# Designing a minibinder against a DUF3494 domain-containing protein

How does a small protein grip a surface made largely of β-strands and short side chains? This site on a DUF3494 domain-containing protein offers threonine hydroxyls, small hydrophobic patches and backbone amides, with little charge. A partner must cover the nonpolar parts while replacing the hydrogen bonds that the polar parts make with water.

Target sequence: MSSLTSPITLLNAVVATGASTAVQVDSGQPAFLQVSGITSATVALQGSLDGTNWSTLGTALTANGIITVQNAPTYLRANCTVYVTGTITAKVMY

Starting binder, 85 residues: DDDPRYVDVDVIVRLNERYRDGDSVEVDYRSRVYSRRKGEWRDVQIRDDVRIDVRRRMGYTDVTIPLNLDGERIYIRLRVYWYRN

Here is the predicted structure of the unmutated complex.
Amino acid sequence: MSSLTSPITLLNAVVATGASTAVQVDSGQPAFLQVSGITSATVALQGSLDGTNWSTLGTALTANGIITVQNAPTYLRANCTVYVTGTITAKVMY
Amino acid sequence: DDDPRYVDVDVIVRLNERYRDGDSVEVDYRSRVYSRRKGEWRDVQIRDDVRIDVRRRMGYTDVTIPLNLDGERIYIRLRVYWYRN
Repeated sequence: MSSLTSPITLLNAVVATGASTAVQVDSGQPAFLQVSGITSATVALQGSLDGTNWSTLGTALTANGIITVQNAPTYLRANCTVYVTGTITAKVMY
Repeated sequence: DDDPRYVDVDVIVRLNERYRDGDSVEVDYRSRVYSRRKGEWRDVQIRDDVRIDVRRRMGYTDVTIPLNLDGERIYIRLRVYWYRN
């Protein structure tokens, strides 16, 4: 397995609340979510073991930044849980 | 010593027999929140999954969601009341 490669875009310039499509990852590996375009919004990195029930991993972002997790569960997504304004892009690398 | 500003949002969900213990229910709600920095009400969209405990006939689940609203830090206290027949 090579090192981390290109990031995957989960949210692409969105202007509303909502979750991205989930990606399946090798569980137990580190993962990173980078979010840009936040003006007033809250974006969480969320994980799931079954693809149906989701929990927020780490602390959700209220400003541009990176969320890291050391041991990702099987499924990951980005979820804009609160939206007021901004044009939000979220990219994951695992 | 700054007290955080809380904004309470209440949602009521009636459960059907499709929910299992430990399931999540999606909350999709719009709220209006006053922005002290802008001096106006802002439309705030809220959408998240909230875990419920269907082993009880009724209850509630609290989720606290941070938000930076025009430079003011607020906490949205989403309270999901649930019940089943």

Every structure and binding effect described here comes from computation, and none has been measured. Each trial alters the working design, meaning the best so far. Residues belong to the binder unless marked as the target's.

## Trial 1: Q45M and I76A

Q: In strand 3, Q45 hydrogen-bonds to the backbone of target T17, rests against target T17 and Y83, and pairs its backbone with that tyrosine's. I76, in strand 5, contacts target V82. What do Q45M and I76A do?

A: Computed binding goes down sharply, and both are discarded. The variant has no reliable docking position. Methionine lacks the hydrogen-bonding amide and alanine covers less of the valine, so either could be responsible.

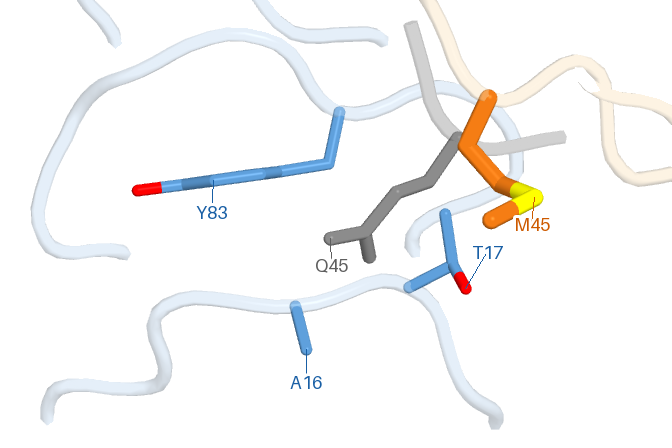
Q45M overlaid on the earlier pose near target A16, T17 and Y83, with the old side chain gray, the new one orange and target residues blue. The close-ups each come from a single predicted structure, whose polar contacts are dashed; the discussion ignores those that don't recur across predictions.

## Trial 2: Q45R

Q: Q45R puts a different hydrogen-bond donor beside target T17 and Y83. How does it compare with glutamine?

A: It is predicted to be very damaging, so Q45 stays. No dependable complex emerges. Arginine is longer and charged, which suggests that the reach and neutral amide of glutamine suit the backbone of target T17.

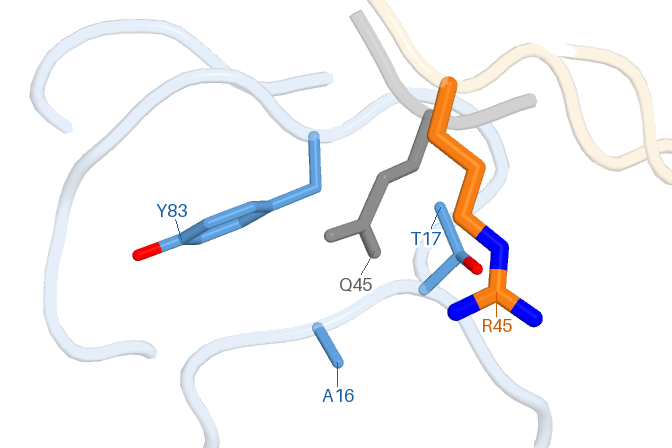
Q45R overlaid on the earlier pose beside target A16, T17 and Y83.

## Trial 3: L69F

Q: L69, in strand 4, lies against target V84. What happens when L69F makes it aromatic?

A: The result is a large predicted loss, and L69 is retained. The binder's placement becomes uncertain. Both side chains are hydrophobic, so the particular shape of leucine probably matters here.

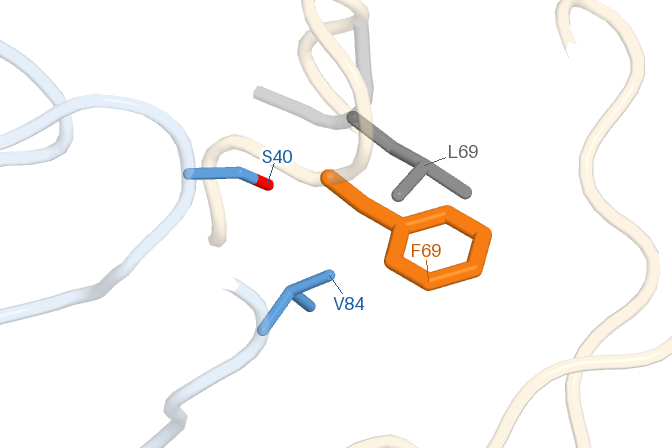
L69F overlaid on the earlier pose near target S40 and V84.

## Trial 4: R47H and N68Y

Q: R47, in strand 3, touches target T17 and pairs backbones with target T81. The backbone of N68, in strand 4, hydrogen-bonds to target S40. What follows from R47H and N68Y?

A: The pair is predicted to be tolerated, with no clear advantage, and is not adopted. Both backbone interactions survive, and H47 touches target T17 and G18. Q45 adds contact with target A16 and a hydrogen bond to target T17, L67 reaches target V84, and I46 leaves target V82. These positions may have some freedom because their hydrogen bonds use the main chain.

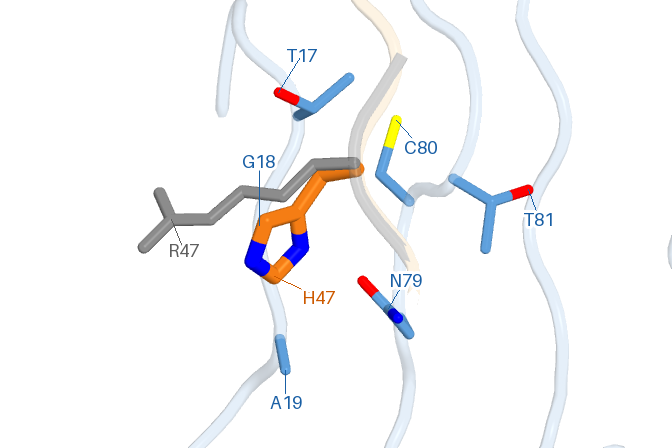
R47H with nearby target residues, including T17, G18 and T81.

## Trial 5: R42Q, Q45L, I46L and L67Y

Q: R42 leans on target V84, Q45 bonds to target T17, I46 meets target V82, and L67 covers target A41 and V82. How do R42Q, Q45L, I46L and L67Y fare?

A: They are predicted to impair binding severely, and none is kept. The binder finds no trustworthy fit. Losing the Q45 amide is a plausible cause, as is crowding by tyrosine, but the effects cannot be separated.

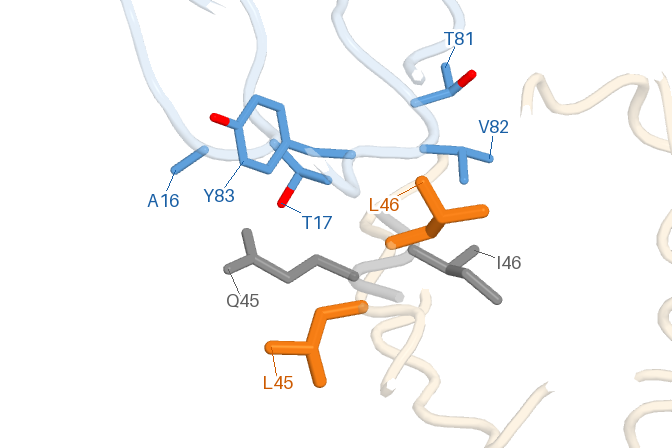
Q45L and I46L overlaid on the earlier pose near target T17, V82 and Y83.

## Trial 6: Y83R

Q: The binder's own Y83, in strand 5, has no lasting contact with the target. What does Y83R do?

A: It is predicted to be advantageous and joins the working design. R83 makes no lasting contact either, so the interface does not explain the gain. An effect on the binder's own fold or surface charge is possible.

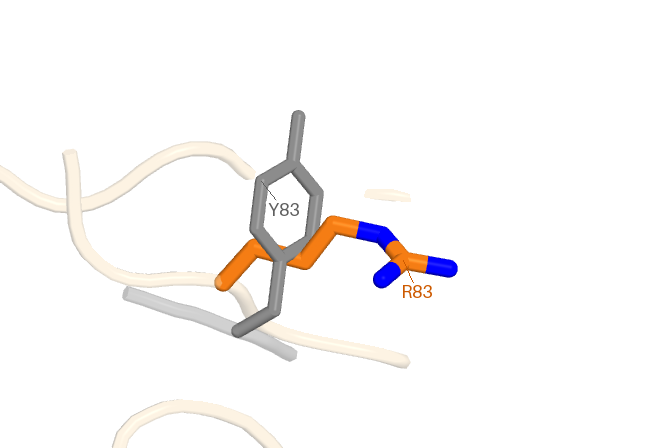
Y83R in the binder, with no target residue near enough to draw.

## Trial 7: D43A, R47E, D48Y and L69Y

Q: D43 grazes target Y83 and V84, while R47 lies along target T17 and T81. D48 hydrogen-bonds to target Q46 and touches target T81, and L69 meets target V84. What comes of D43A, R47E, D48Y and L69Y?

A: A steep predicted loss rules out the set. No binding arrangement is well supported. Position 69 again receives a ring and D48 loses its carboxylate, though neither can be blamed individually.

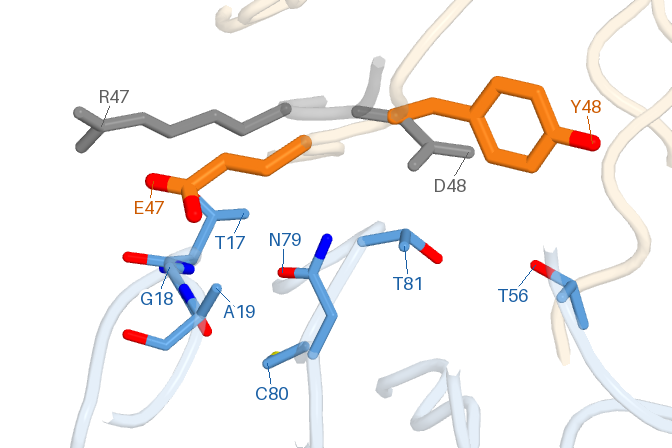
R47E and D48Y overlaid on the earlier pose near target T17, N79 and T81.

## Trial 8: Q45R and I76V

Q: Q45R replaces the amide bonded to target T17, while I76V shortens a side chain touching target V82. How do they behave together?

A: Computed binding falls a long way, and both are dropped. The docking is unresolved. Q45R alone gives a similar result in trial 2, so little can be learned about I76V.

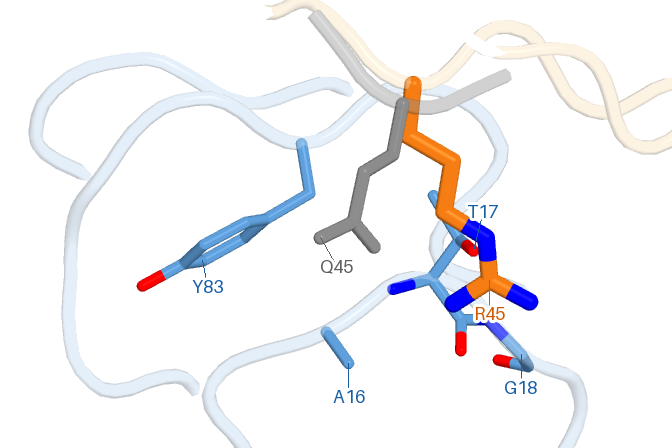
Q45R overlaid on the earlier pose near target A16, T17, G18 and Y83.

## Trial 9: D23M, I65L, P66K and L69M

Q: Loop residue D23 brushes target N53. In strand 4, I65 contacts target T42 and V82, P66 touches target T62 and bonds through its backbone to target T42, and L69 meets target V84. What about D23M, I65L, P66K and L69M?

A: The combination is predicted to be highly damaging and is set aside. It yields no credible complex. Reshaping so much of strand 4 may disturb its fit, but no single change is isolated.

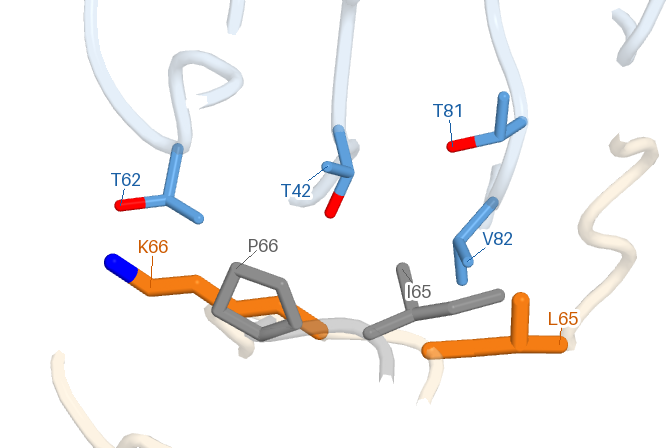
I65L and P66K overlaid on the earlier pose near target T42, T62 and V82.

## Trial 10: I65L

Q: I65 rests on target T42 and V82. What happens when I65L alone moves the side chain's branch point?

A: Computed binding goes down heavily, so I65 remains for now. The binder cannot be placed with confidence. Since the residues are isomers, shape or strand preference may matter in this version of the binder.

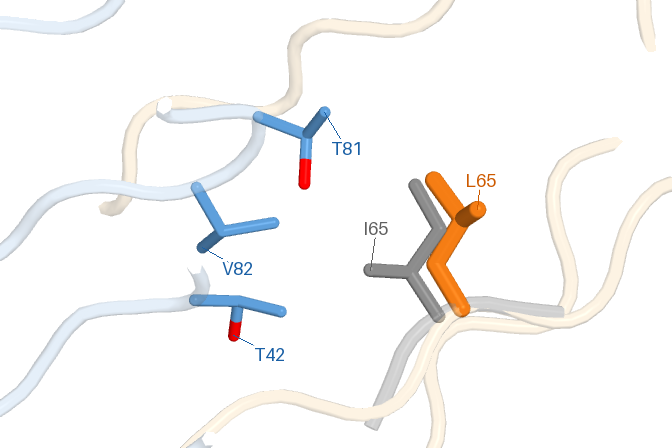
I65L overlaid on the earlier pose beside target T42, T81 and V82.

## Trial 11: I74V

Q: I74, in strand 5, makes no persistent target contact. What is the effect of trimming it with I74V?

A: This is predicted to impair binding, and I74 is kept. V74 also stays off the target, while L67 gains contact with target V84. The contacts do not explain the loss, which might reflect looser packing within the binder.

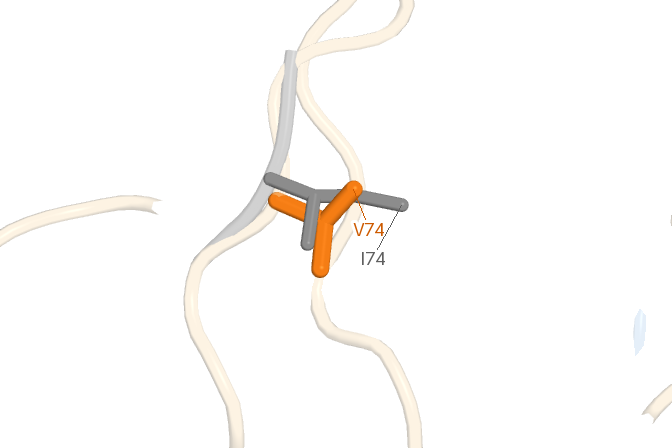
I74V, with no target residue close enough to show.

## Trial 12: R42E, I46V, L69M and I76L

Q: R42 and L69 contact target V84, while I46 and I76 contact target V82. How do R42E, I46V, L69M and I76L affect binding?

A: A major predicted loss leaves the working design as it is. No convincing pose is found. Even conservative hydrophobic swaps may spoil the fit around these valines, although the charge reversal at position 42 could also be responsible.

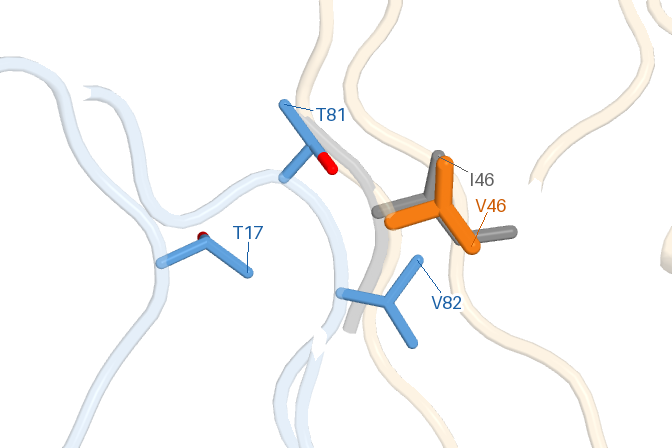
I46V beside target T17, T81 and V82.

## Trial 13: D48Y

Q: D48 hydrogen-bonds to target Q46 and rests on target T81. What does D48Y do by itself?

A: It is predicted to be severely damaging, so D48 stays. The modelled complex becomes unreliable. A bulky phenol probably cannot reproduce the short carboxylate's bond to target Q46, and this change alone could account for trial 7.

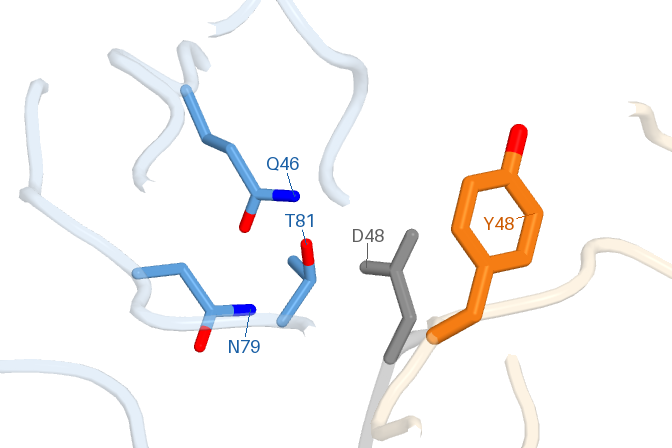
D48Y overlaid on the earlier pose near target Q46, N79 and T81.

## Trial 14: R47L, R51I, N68L and L69N

Q: R47 adjoins target T17 and T81, R51 skims target N53, N68 bonds to target S40, and L69 covers target V84. What results from R47L, R51I, N68L and L69N?

A: Computed binding drops steeply, and all are rejected. The binder has no clear seat on the target. Positions 47 and 68 accept other side chains in trial 4, making the polar asparagine against target V84 a reasonable, unproven suspect.

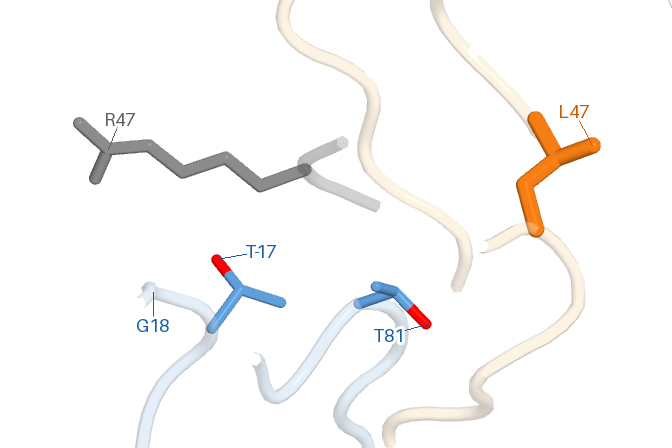
R47L overlaid on the earlier pose near target T17, G18 and T81.

## Trial 15: D2Y, G22D, K38R and I65L

Q: Loop residues D2 and K38 have no regular target contact, loop residue G22 grazes target N53, and I65 touches target T42 and V82. What do D2Y, G22D, K38R and I65L do together?

A: They are predicted to improve binding, and all enter the working design. Y2 and R38 stay off the target, and D22 still only grazes target N53. L65 keeps target V82 but leaves target T42, while L67 gains target V84.

I65L alone is a large predicted loss in trial 10, so the loop changes appear to alter its effect. The contacts do not show how.

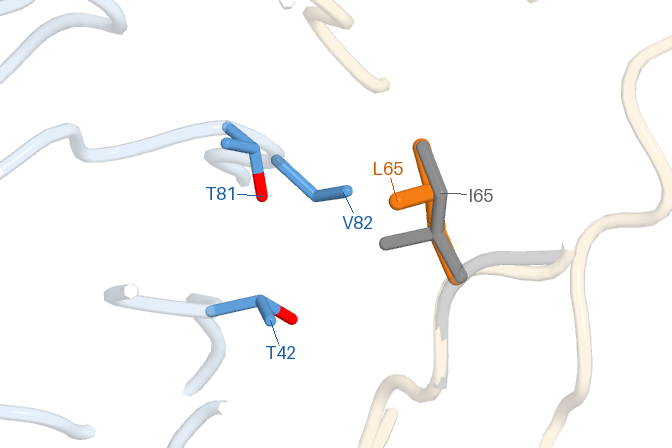
I65L beside target T42, T81 and V82.

## Trial 16: D23Y and P66E

Q: D23 now rests on target N53. P66 contacts target T42 and T62 and keeps its backbone bond to that T42. How do D23Y and P66E fare?

A: The pair brings a large predicted loss and is discarded. Its docking is uncertain. Glutamate lacks the proline ring that may hold the backbone in position, but D23Y could contribute too.

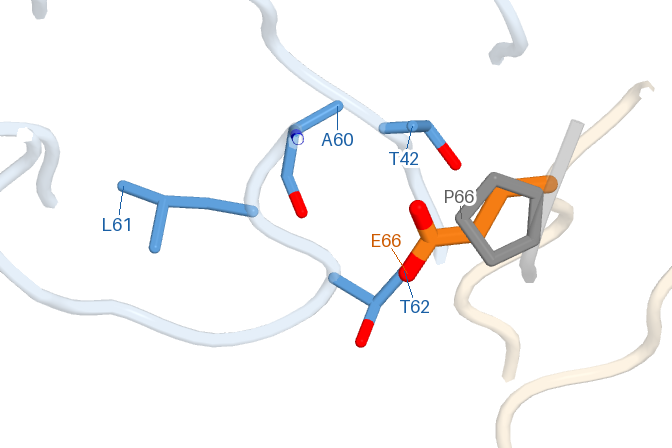
P66E overlaid on the earlier pose near target T42, L61 and T62.

## Trial 17: S24D, R42K, R47W and L67Q

Q: S24, in strand 2, hydrogen-bonds to target N53. R42 meets target V84, R47 adjoins target T17 and T81, and L67 spans target A41, V82 and V84. What follows from S24D, R42K, R47W and L67Q?

A: They are predicted to impair binding greatly, and none carries forward. No reliable pose remains. Glutamine would put a polar amide on a hydrophobic patch, one possible cause among several.

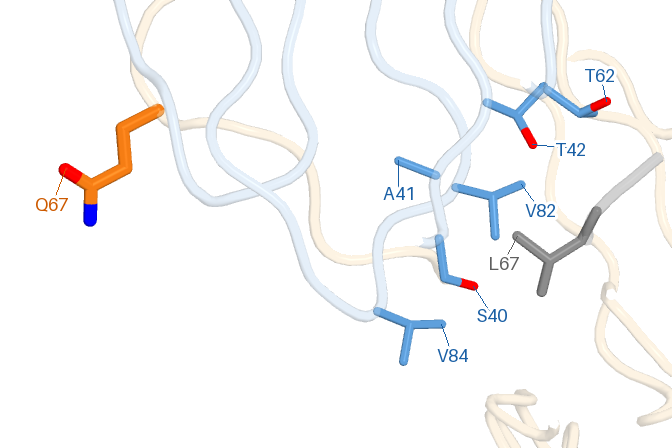
L67Q overlaid on the earlier pose near target A41, V82 and V84.

## Trial 18: S31V and R73P

Q: S31, in strand 2, has no sustained target contact, and R73, in strand 5, just brushes target T62. What do S31V and R73P bring?

A: Computed binding goes up, and both join the working design. Neither new residue holds a target contact, and L67 loses target V84, so the contacts offer no explanation. Valine's preference for strands or proline's rigidity might help shape the binder.

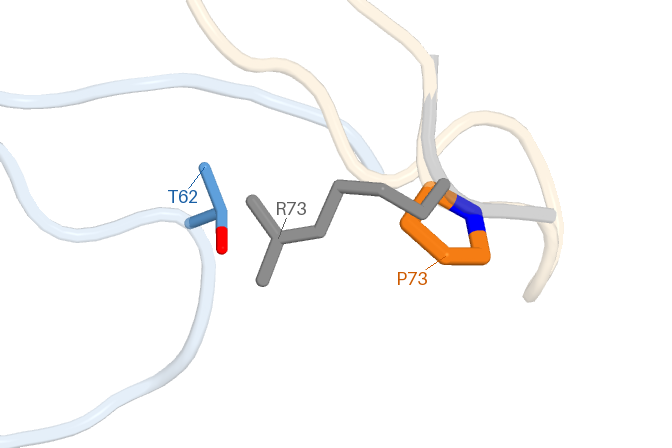
R73P near target T62.

## Trial 19: P66K and D70E

Q: P66 sits against target T42 and T62, and loop residue D70 lightly touches target S40. What is the effect of P66K and D70E?

A: Together they are predicted to be very damaging, and neither is adopted. The binder's position is poorly defined. Every replacement of P66 accompanies a large predicted loss, suggesting a role for its ring, though it is never changed alone.

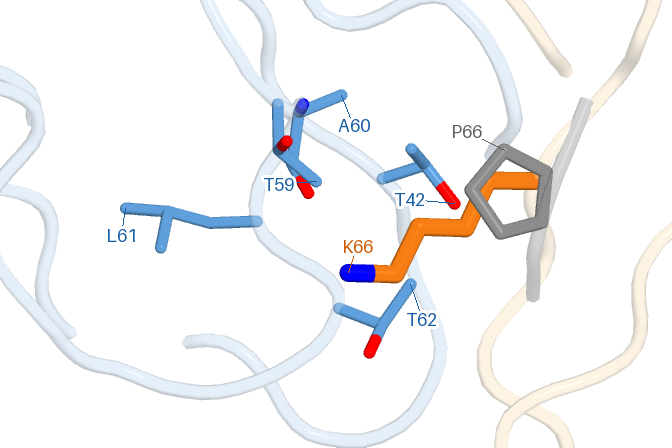
P66K overlaid on the earlier pose near target T42, L61 and T62.

## What this target wants from a binder

The best design comes from trial 18 and carries D2Y, G22D, S31V, K38R, I65L, R73P and Y83R. Its interface is modelled with confidence, and its predicted binding is far better than the starting design's.

Final sequence: DYDPRYVDVDVIVRLNERYRDDDSVEVDYRVRVYSRRRGEWRDVQIRDDVRIDVRRRMGYTDVTLPLNLDGEPIYIRLRVYWRRN

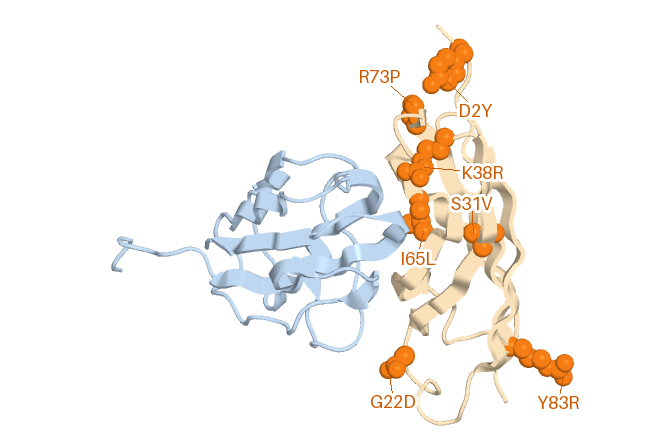
The final complex, with the target pale blue, the binder pale orange and side chains that differ from the start as orange spheres.

The predictions favor a binder whose strand 3 pairs with the target's backbone, through Q45 to target Y83 and R47 to target T81. Strand 4 adds backbone bonds from P66 to target T42 and from N68 to target S40. Among polar side chains, they favor glutamine at 45 for the backbone of target T17 and aspartate at 48 for target Q46. D49 forms a salt bridge with target R77, although no trial tests it.

The nonpolar patch appears to suit aliphatic partners: L65 and L67 cover target V82, L67 also meets target A41, and V44, L69 and R42 lie against target V84. Proline at 66 is worth keeping on the combined evidence, while positions 47 and 68 accept histidine and tyrosine together.

The clearest changes to avoid are Q45R, D48Y and L69F, each a large predicted loss alone. I74V is a smaller predicted loss, and I65L is favored only alongside its accompanying loop changes. Every predicted gain includes changes at positions with little or no target contact, so the predictions favor preserving the central contacts while exploring the scaffold around them.